# Side-chain choices in a minibinder against a bacterial AMMECR1 domain-containing protein

A phenylalanine on a β-strand marks the binding site of this bacterial AMMECR1 domain-containing protein, a surface that mixes hydrophobic patches with arginines and a lysine.

Target sequence: MPFTITPVEQKALLKDARETIAAKLEGRKPRYERSPELAKAVASGGSALAVPCGAFVTLHLGKNLRGCIGRMSAGLPLEETVRTMAIEAAFGDPRFPSLSSDEFPRCSIEISALSPMELCPDPYSIKVGVHGLYLIYRGRAGVLLPQVPVEQGWNQQEYLDYICIKAGLPPKSYEAPGAELFTFTAVVFGE

Starting minibinder, 93 residues: MVVILHVFLKSQEKLIEFIDFIGDYLPDAKISMHQTDRRKGGLPEFYLIVSSKNENILSFFEDIEKALKGSSEASVEILKATDDEESGDYIIL

Modelled complex:
Amino acid sequence: MPFTITPVEQKALLKDARETIAAKLEGRKPRYERSPELAKAVASGGSALAVPCGAFVTLHLGKNLRGCIGRMSAGLPLEETVRTMAIEAAFGDPRFPSLSSDEFPRCSIEISALSPMELCPDPYSIKVGVHGLYLIYRGRAGVLLPQVPVEQGWNQQEYLDYICIKAGLPPKSYEAPGAELFTFTAVVFGE
Amino acid sequence: MVVILHVFLKSQEKLIEFIDFIGDYLPDAKISMHQTDRRKGGLPEFYLIVSSKNENILSFFEDIEKALKGSSEASVEILKATDDEESGDYIIL
């Protein structure tokens, strides 16, 4: 089954991200809304929200980046990952001060939900515009999201060159014994 | 412990050397990095997230930060240090 997130699920995740940040700014406990149908699907494991996978939460203030933090590891269900990354994007991104109450109403939220990682034994099978890349070797790691090589105009070899650079690794490190190259896809949605 | 570093180094080659240096002292370390197009004093900007169970990780980077104070060749600043080991998997984009 392809990795998909329905419009109902997307809206629930965006509401979760906004509620999480709002609650922290207000010093209160967050309250997450679910329709009875969605709550049942999540509880039974039939919803994407229950699938362990990574996510990135991006905040924009107008057209300007205001925070963008994510994780690749899917140790937690997607809904919990989104809630955690919302906090980190708003308050834990070292490039920015903690988000203020004045800024928040003007922010828009975007979520990039990552499919489960697939080990990629042949680096030359990757498809620009389809696959994100996650390279792990010798305790070093790098990530490029699927939209990046398209935005940059990279071909496949350039994409592979840049995942090594992103990971702080020598060229062609994905060919080395012990290197792990993963592919993934992303579902991107926003307010 | 997870330590987030703001790093300015002359080149990608120097960054690789720095990452290797970290790995020699902290052989269990997991390191991820984010490079921007920004520069400071002609030096490229990097962010490093370093995760290690070595109890000396913070003092190690504090010593490096102090040693590079005033240098025109490199700068390393500790932005955050936390015992939340899950944050070592976080990625700055």
């Amino acid at each position: 089954m392809p990795f998909t997130i329905t419009p109902v699920e997307q809206k629930a995740l965006l509401k979760d991200a906004r509620e999480t940040i709002a609650a922290k700014l207000e010093g209160r406990k967050p309250r997450y809304e679910r329709s009875p149908e969605l709550a049942k699907a999540v509880a039974s494991g039939g919803s994407a929200l229950a699938v362990p996978c990574g996510a990135f939460v991006t905040l924009h203030l107008g057209k300007n980046l205001r925070g963008c933090i994510g994780r690749m590891s899917a140790g937690l269900p997607l809904e919990e990952t989104v809630r955690t990354m919302a906090i980190e994007a708003a308050f834990g991104d070292p490039r920015f001060p903690s988000l203020s109450s004045d800024e928040f109403p003007r922010c828009s939220i975007e979520i990039s939900a990552l499919s489960p990682m697939e080990l990629c034994p042949d680096p030359y099978s990757i498809k620009v515009g389809v696959h994100g890349l996650y390279l792990i070797y010798r305790g070093r790691a790098g990530v490029l999201l699927p939209q990046v090589p398209v935005e940059q105009g990279w071909n496949q070899q350039e994409y592979l060159d840049y995942i090594c650079i992103k990971a702080g690794l020598p060229p062609k490190s994905y060919e080395a014994p012990g290197a792990e190259l993963f592919t993934f896809t992303a579902v991107v949605f926003g307010e | 412990m997870v330590v987030i570093l703001h790093v300015f180094l002359k080149s990608q080659e120097k960054l690789i050397e720095f990452i290797d240096f970290i790995g020699d002292y902290l052989p269990d370390a997991k390191i991820s990095m984010h490079q921007t197009d920004r520069r400071k004093g002609g030096l490229p900007e990097f962010y490093l997230i370093v995760s290690s169970k070595n109890e000396n990780i913070l003092s190690f980077f504090e010593d490096i930060e102090k040693a590079l104070k005033g240098s025109s060749e490199a700068s390393v600043e500790i932005l955050k240090a936390t015992d939340d080991e899950e944050s070592g998997d976080y990625i700055i984009l």

All structures and binding outcomes here come from computed models of the complex, not from measurements. Every mutation is in the binder, and each candidate is compared with the current lead, initially the starting design.

## 1. What does I16S do in helix 1?

Result: Predicted affinity is about unchanged. Isoleucine rests against target G168, whereas serine hydrogen-bonds to target R140. Polar bonding may offset the lost packing, though contacts also shift elsewhere. The mutation is not kept.

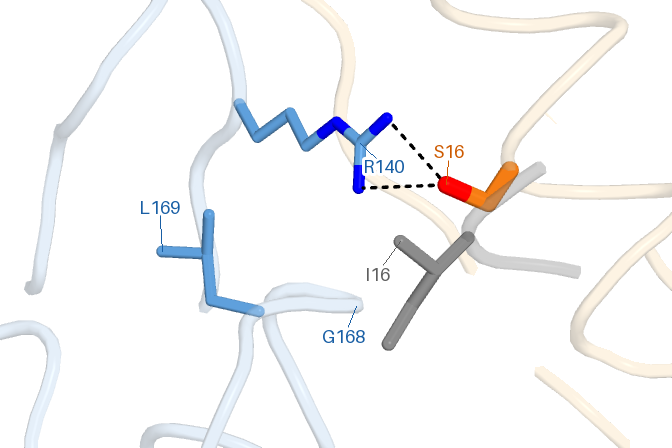
I16S, with the old side chain gray, the new one orange and target R140, G168 and L169 blue. Each close-up shows one of several predicted models, with close polar atoms joined by dashes; some don't hold up in repeat predictions, and the text doesn't count them.

## 2. How does I91F fare in the C-terminal tail?

Result: It underperforms in silico. Isoleucine nestles against target F56, M72 and V143 while its backbone pairs with target G70. The candidate cannot be placed reliably, so a poor fit for the larger ring is only an inference.

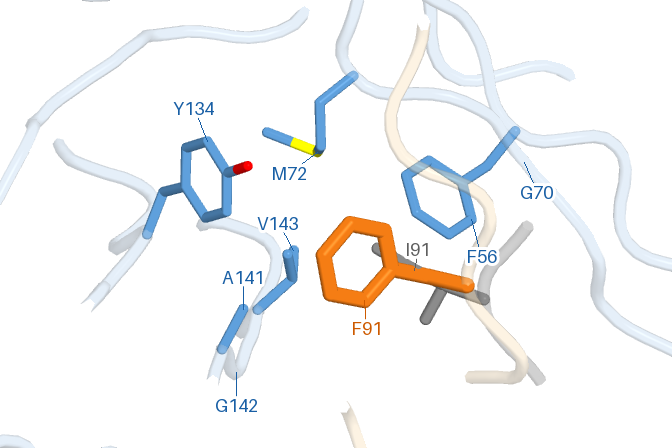
I91F among target residues including F56, G70, M72 and V143.

## 3. What follows from A29H, in the loop before strand 2?

Result: Predicted affinity decreases. Alanine only grazes target G139. Histidine may be too bulky here, but its position is too uncertain to tell.

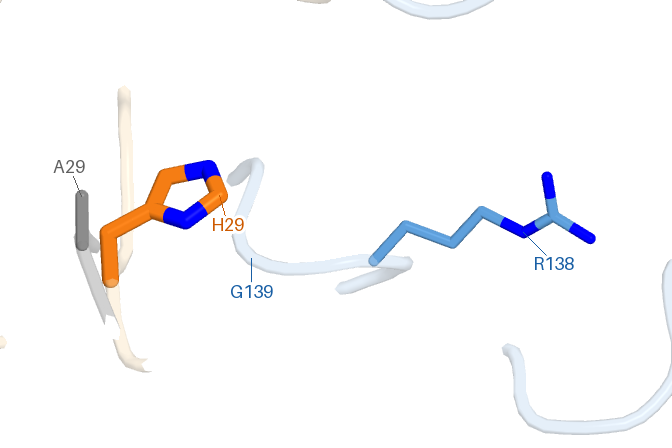
A29H beside target R138 and G139.

## 4. What happens with E86D in helix 3?

Result: Predicted affinity is lower. Glutamate forms a salt bridge with target R71. Aspartate keeps the charge but is one carbon shorter, so reach may matter, although no dependable model confirms this.

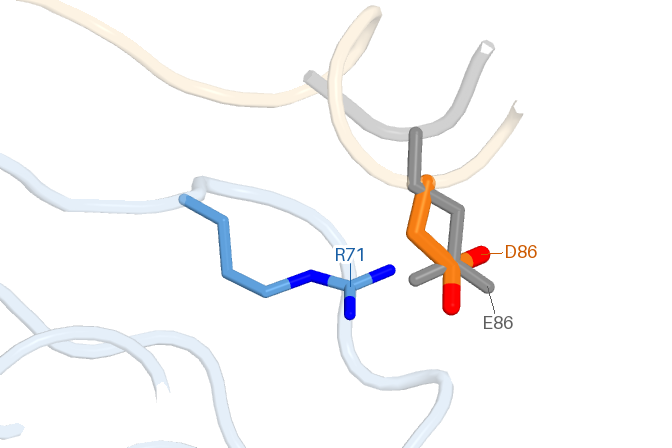
E86D with target R71.

## 5. How does strand 2 respond to I31W/M33Y?

Result: The pair underperforms in silico. In the current lead, the I31 backbone pairs with target G139 and A141, and M33 lies against target K166 and G168. Two large aromatics could disturb this close approach, but the binding mode is unresolved and neither can be blamed alone.

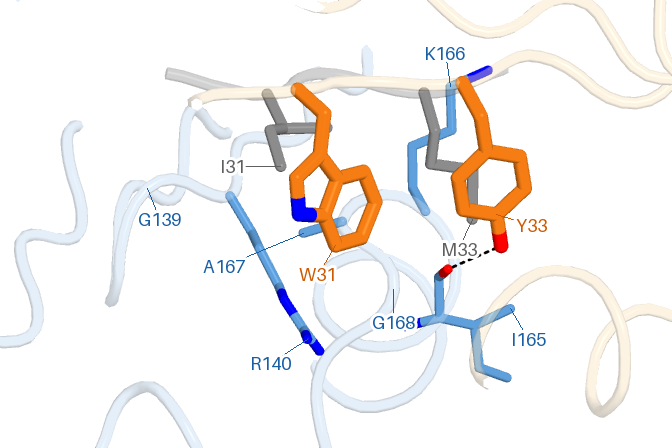
I31W/M33Y near target G139, R140 and I165 through G168.

## 6. What comes of D20F/L79M, in helix 1 and strand 4?

Result: Predicted affinity decreases. Binder D20 forms a salt bridge with target R140, while L79 just brushes target P94. Losing the charge is a plausible cost, but the mutations come together and yield no trustworthy structure.

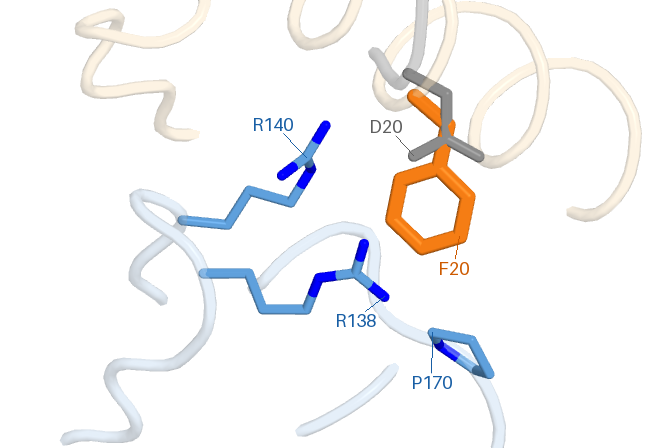
D20F with target R138, R140 and P170.

## 7. How does Y47R/I91V, in strand 3 and the tail, compare?

Result: Predicted affinity is far lower. Binder Y47 leans on target P94 and R95, and I91 covers the patch around target F56. Arginine could repel target R95 and valine could underfill the patch, but the uncertain model cannot separate these possibilities.

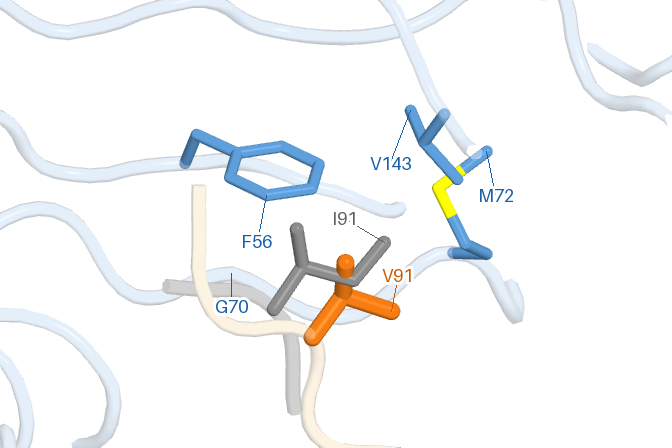
I91V with target F56, G70, M72 and V143.

## 8. What is the effect of S32T in strand 2?

Result: Predicted affinity holds about level. Threonine's extra methyl turns a glancing contact with target A141 into packing. Other contacts come and go, including a lost hydrogen bond from binder H34 to target K166. Serine stays.

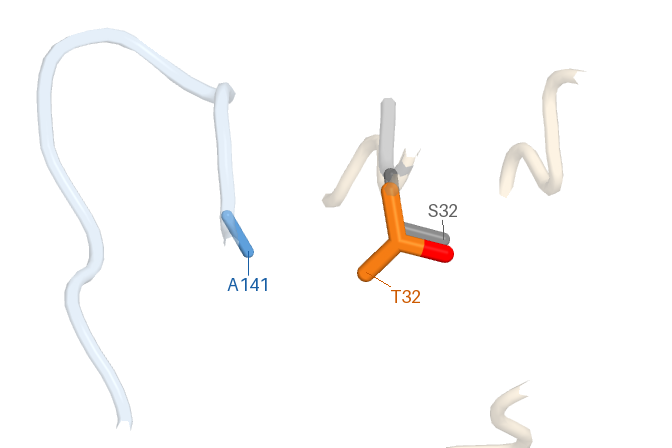
S32T next to target A141.

## 9. What about A29N/S32L, in strand 2 and the preceding loop?

Result: It roughly matches the current lead in silico. Leucine settles against target A141, while asparagine loses alanine's faint touch on target G139 and finds no lasting partner. Again, extra packing at position 32 brings no evident benefit, and neither mutation is kept.

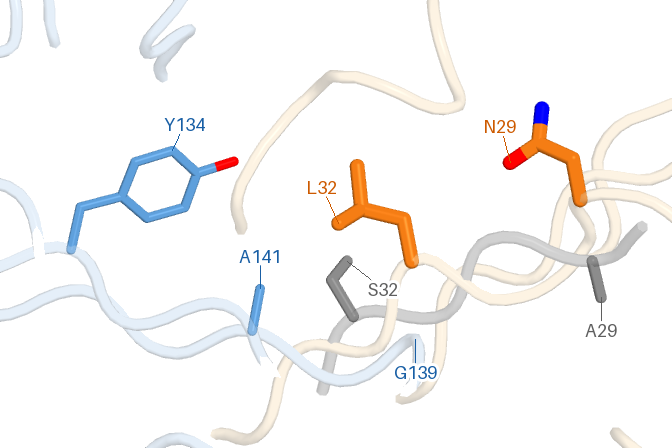
A29N/S32L with target Y134, G139 and A141, the old binder overlaid on the new pose.

## 10. What does M33S do in strand 2?

Result: Predicted affinity increases greatly, and this candidate becomes the current lead. Methionine presses on target K166 and G168, whereas serine only skims that stretch and target A141. Binder T36 also gains contact with target R95. Removing bulk may let the binder seat more comfortably.

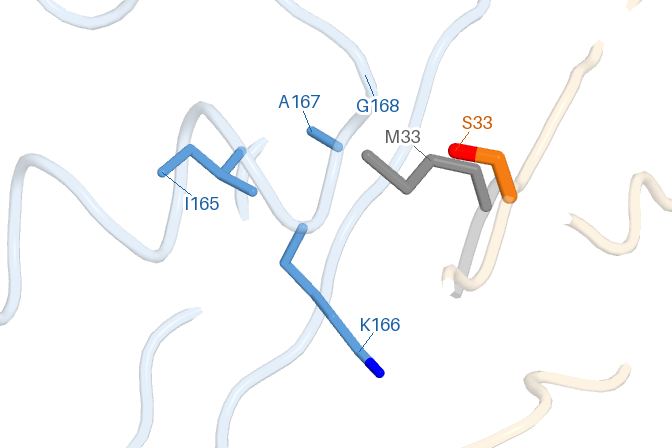
M33S alongside target I165, K166, A167 and G168.

## 11. How does the tail respond to Y90R?

Result: The candidate underperforms by a wide margin in silico. Tyrosine lies across target I69, R71, M85 and E88. Arginine gives up the ring and could bring positive charge close to target R71, though its actual placement is unclear.

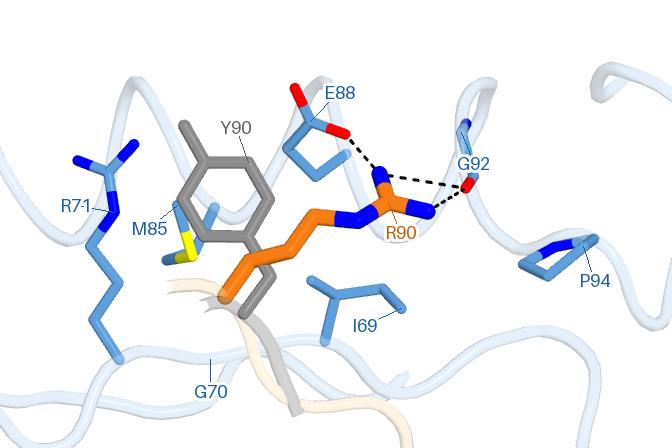
Y90R amid target residues including I69, R71, M85 and E88.

## 12. What happens with S33N/I91F, in strand 2 and the tail?

Result: Predicted affinity is much lower. Asparagine replaces serine's light contacts with a hydrogen bond to the target K166 backbone. Phenylalanine retains isoleucine's partners and adds target M72, Y134 and A141. These gains do not explain the loss. I91F also underperforms alone in candidate 2, but S33N may contribute.

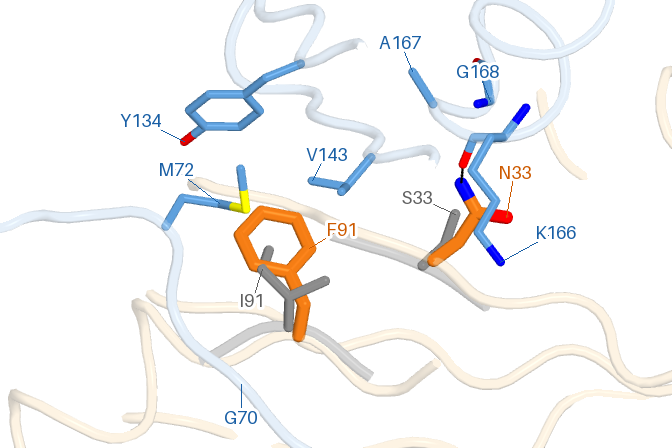
S33N/I91F with target residues including M72, Y134, V143 and K166.

## 13. How does Q12F fare in helix 1?

Result: Predicted affinity decreases sharply. Glutamine both touches target I165 and hydrogen-bonds to its backbone. Phenylalanine spreads over target I165, G168 and L169 but cannot make that bond. Binder I16 and T36 also lose their contacts with target G168 and R95, respectively. The polar anchor seems worth more than a broader hydrophobic surface.

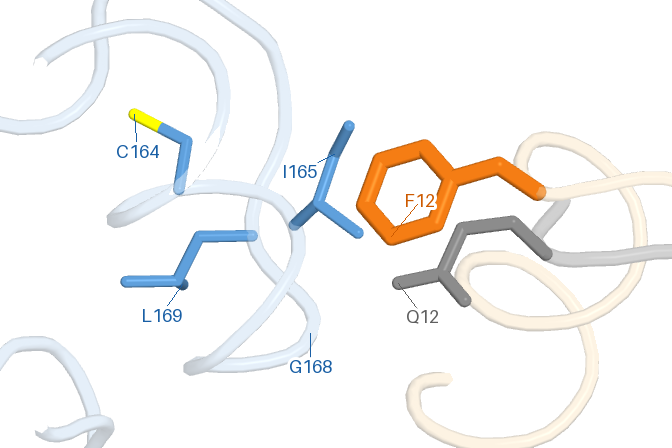
Q12F near target C164, I165, G168 and L169.

## 14. What follows from D20W in helix 1?

Result: It underperforms heavily in silico. In the current lead, aspartate forms salt bridges with target R138 and R140. Tryptophan lies against the same arginines without balancing their charge, suggesting that charge pairing is what counts here. Candidate 6 is consistent with this.

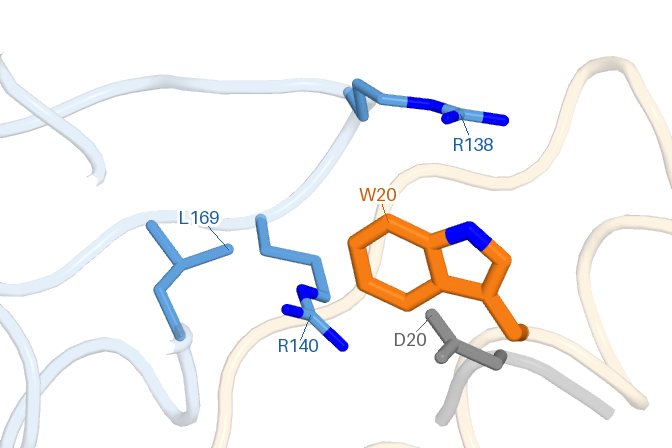
D20W with target R138, R140 and L169.

## 15. What comes of Y47F/S87K, in strand 3 and helix 3?

Result: Predicted affinity is higher, and both mutations carry forward. Phenylalanine preserves tyrosine's packing against target P94 and R95 without the hydroxyl. Lysine forms a salt bridge to target E88, where serine has no stable partner. The binder I92 backbone also gains a hydrogen bond to target K166. The new charge pair is an appealing explanation, but neither mutation is tested alone.

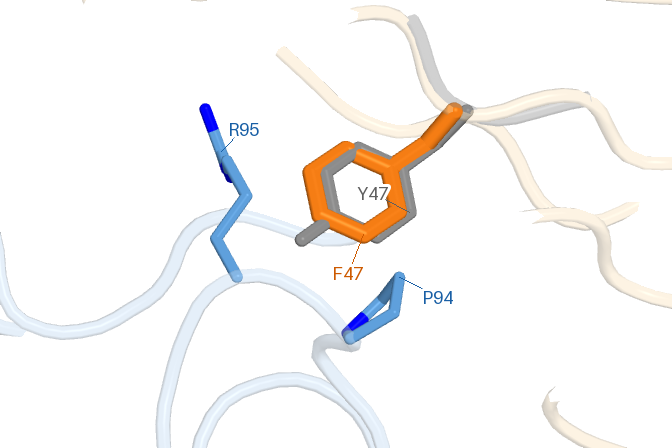
Y47F against target P94 and R95.

## 16. What is the effect of H34A in strand 2?

Result: Predicted affinity changes little. Histidine hydrogen-bonds to target R95 and K166, which alanine scarcely reaches. Those bonds may only repay the cost of shedding water from the polar groups. Histidine is retained.

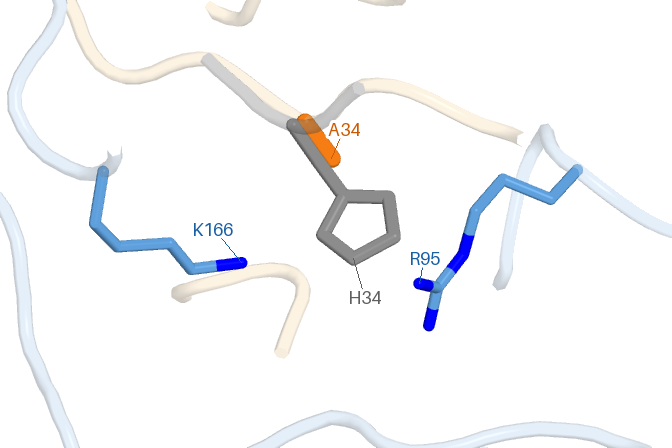
H34A beside target R95 and K166.

## 17. How does I19L in helix 1 compare?

Result: It outperforms the current lead in silico and is kept. Leucine maintains packing against target R140 and adds target G168, although this position's backbone hydrogen bond to R140 disappears. The two side chains are the same size, so the gain may reflect shape or leucine's greater preference for helices.

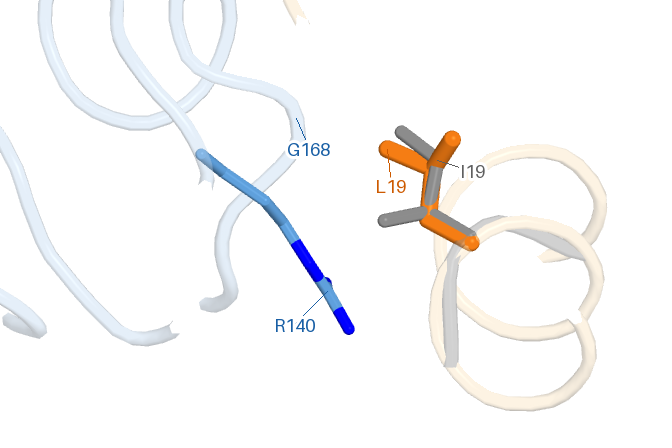
I19L with target R140 and G168.

## Which design ranks highest?

Candidate 17, carrying I19L/M33S/Y47F/S87K, ranks highest. Its interface is confidently modelled, and its predicted affinity is far higher than the starting design's.

Final sequence: MVVILHVFLKSQEKLIEFLDFIGDYLPDAKISSHQTDRRKGGLPEFFLIVSSKNENILSFFEDIEKALKGSSEASVEILKATDDEEKGDYIIL

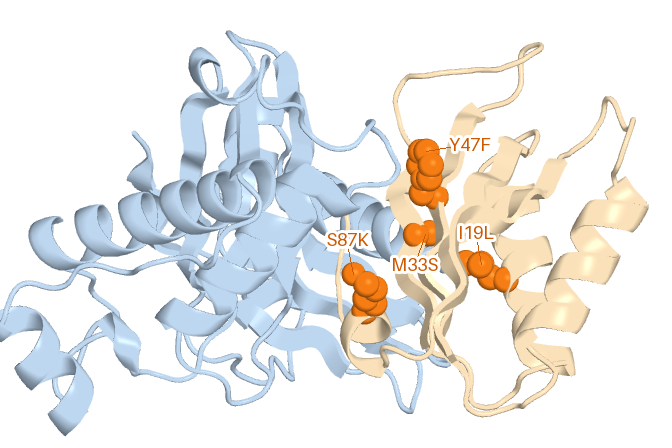
The final complex, with the target pale blue, the binder pale orange and the side chains of I19L/M33S/Y47F/S87K as orange spheres.

## What does this target want from a binder?

The predictions favor a hydrophobic tail, binder Y90 through L93, whose backbone pairs with target C68 and G70. Tyrosine suits position 90, and isoleucine suits position 91 over target F56. Binder strand 2 adds backbone pairing through I31 and does best with a small serine at 33. An aromatic ring at binder position 47 covers target P94 and R95.

They also favor complementary polar groups: binder D20 against target R138 and R140, a full-length glutamate at 86 against target R71, glutamine at 12 for the target I165 backbone, and possibly lysine at 87 for target E88. Leucine is preferred to isoleucine at binder position 19, while the mutations tried at 16, 32 and 34 matter little.

The models argue against aromatics at binder positions 12, 20 and 91, histidine at 29, bulk at 33 and arginine at 90. On this surface, added contacts alone do not ensure higher predicted affinity.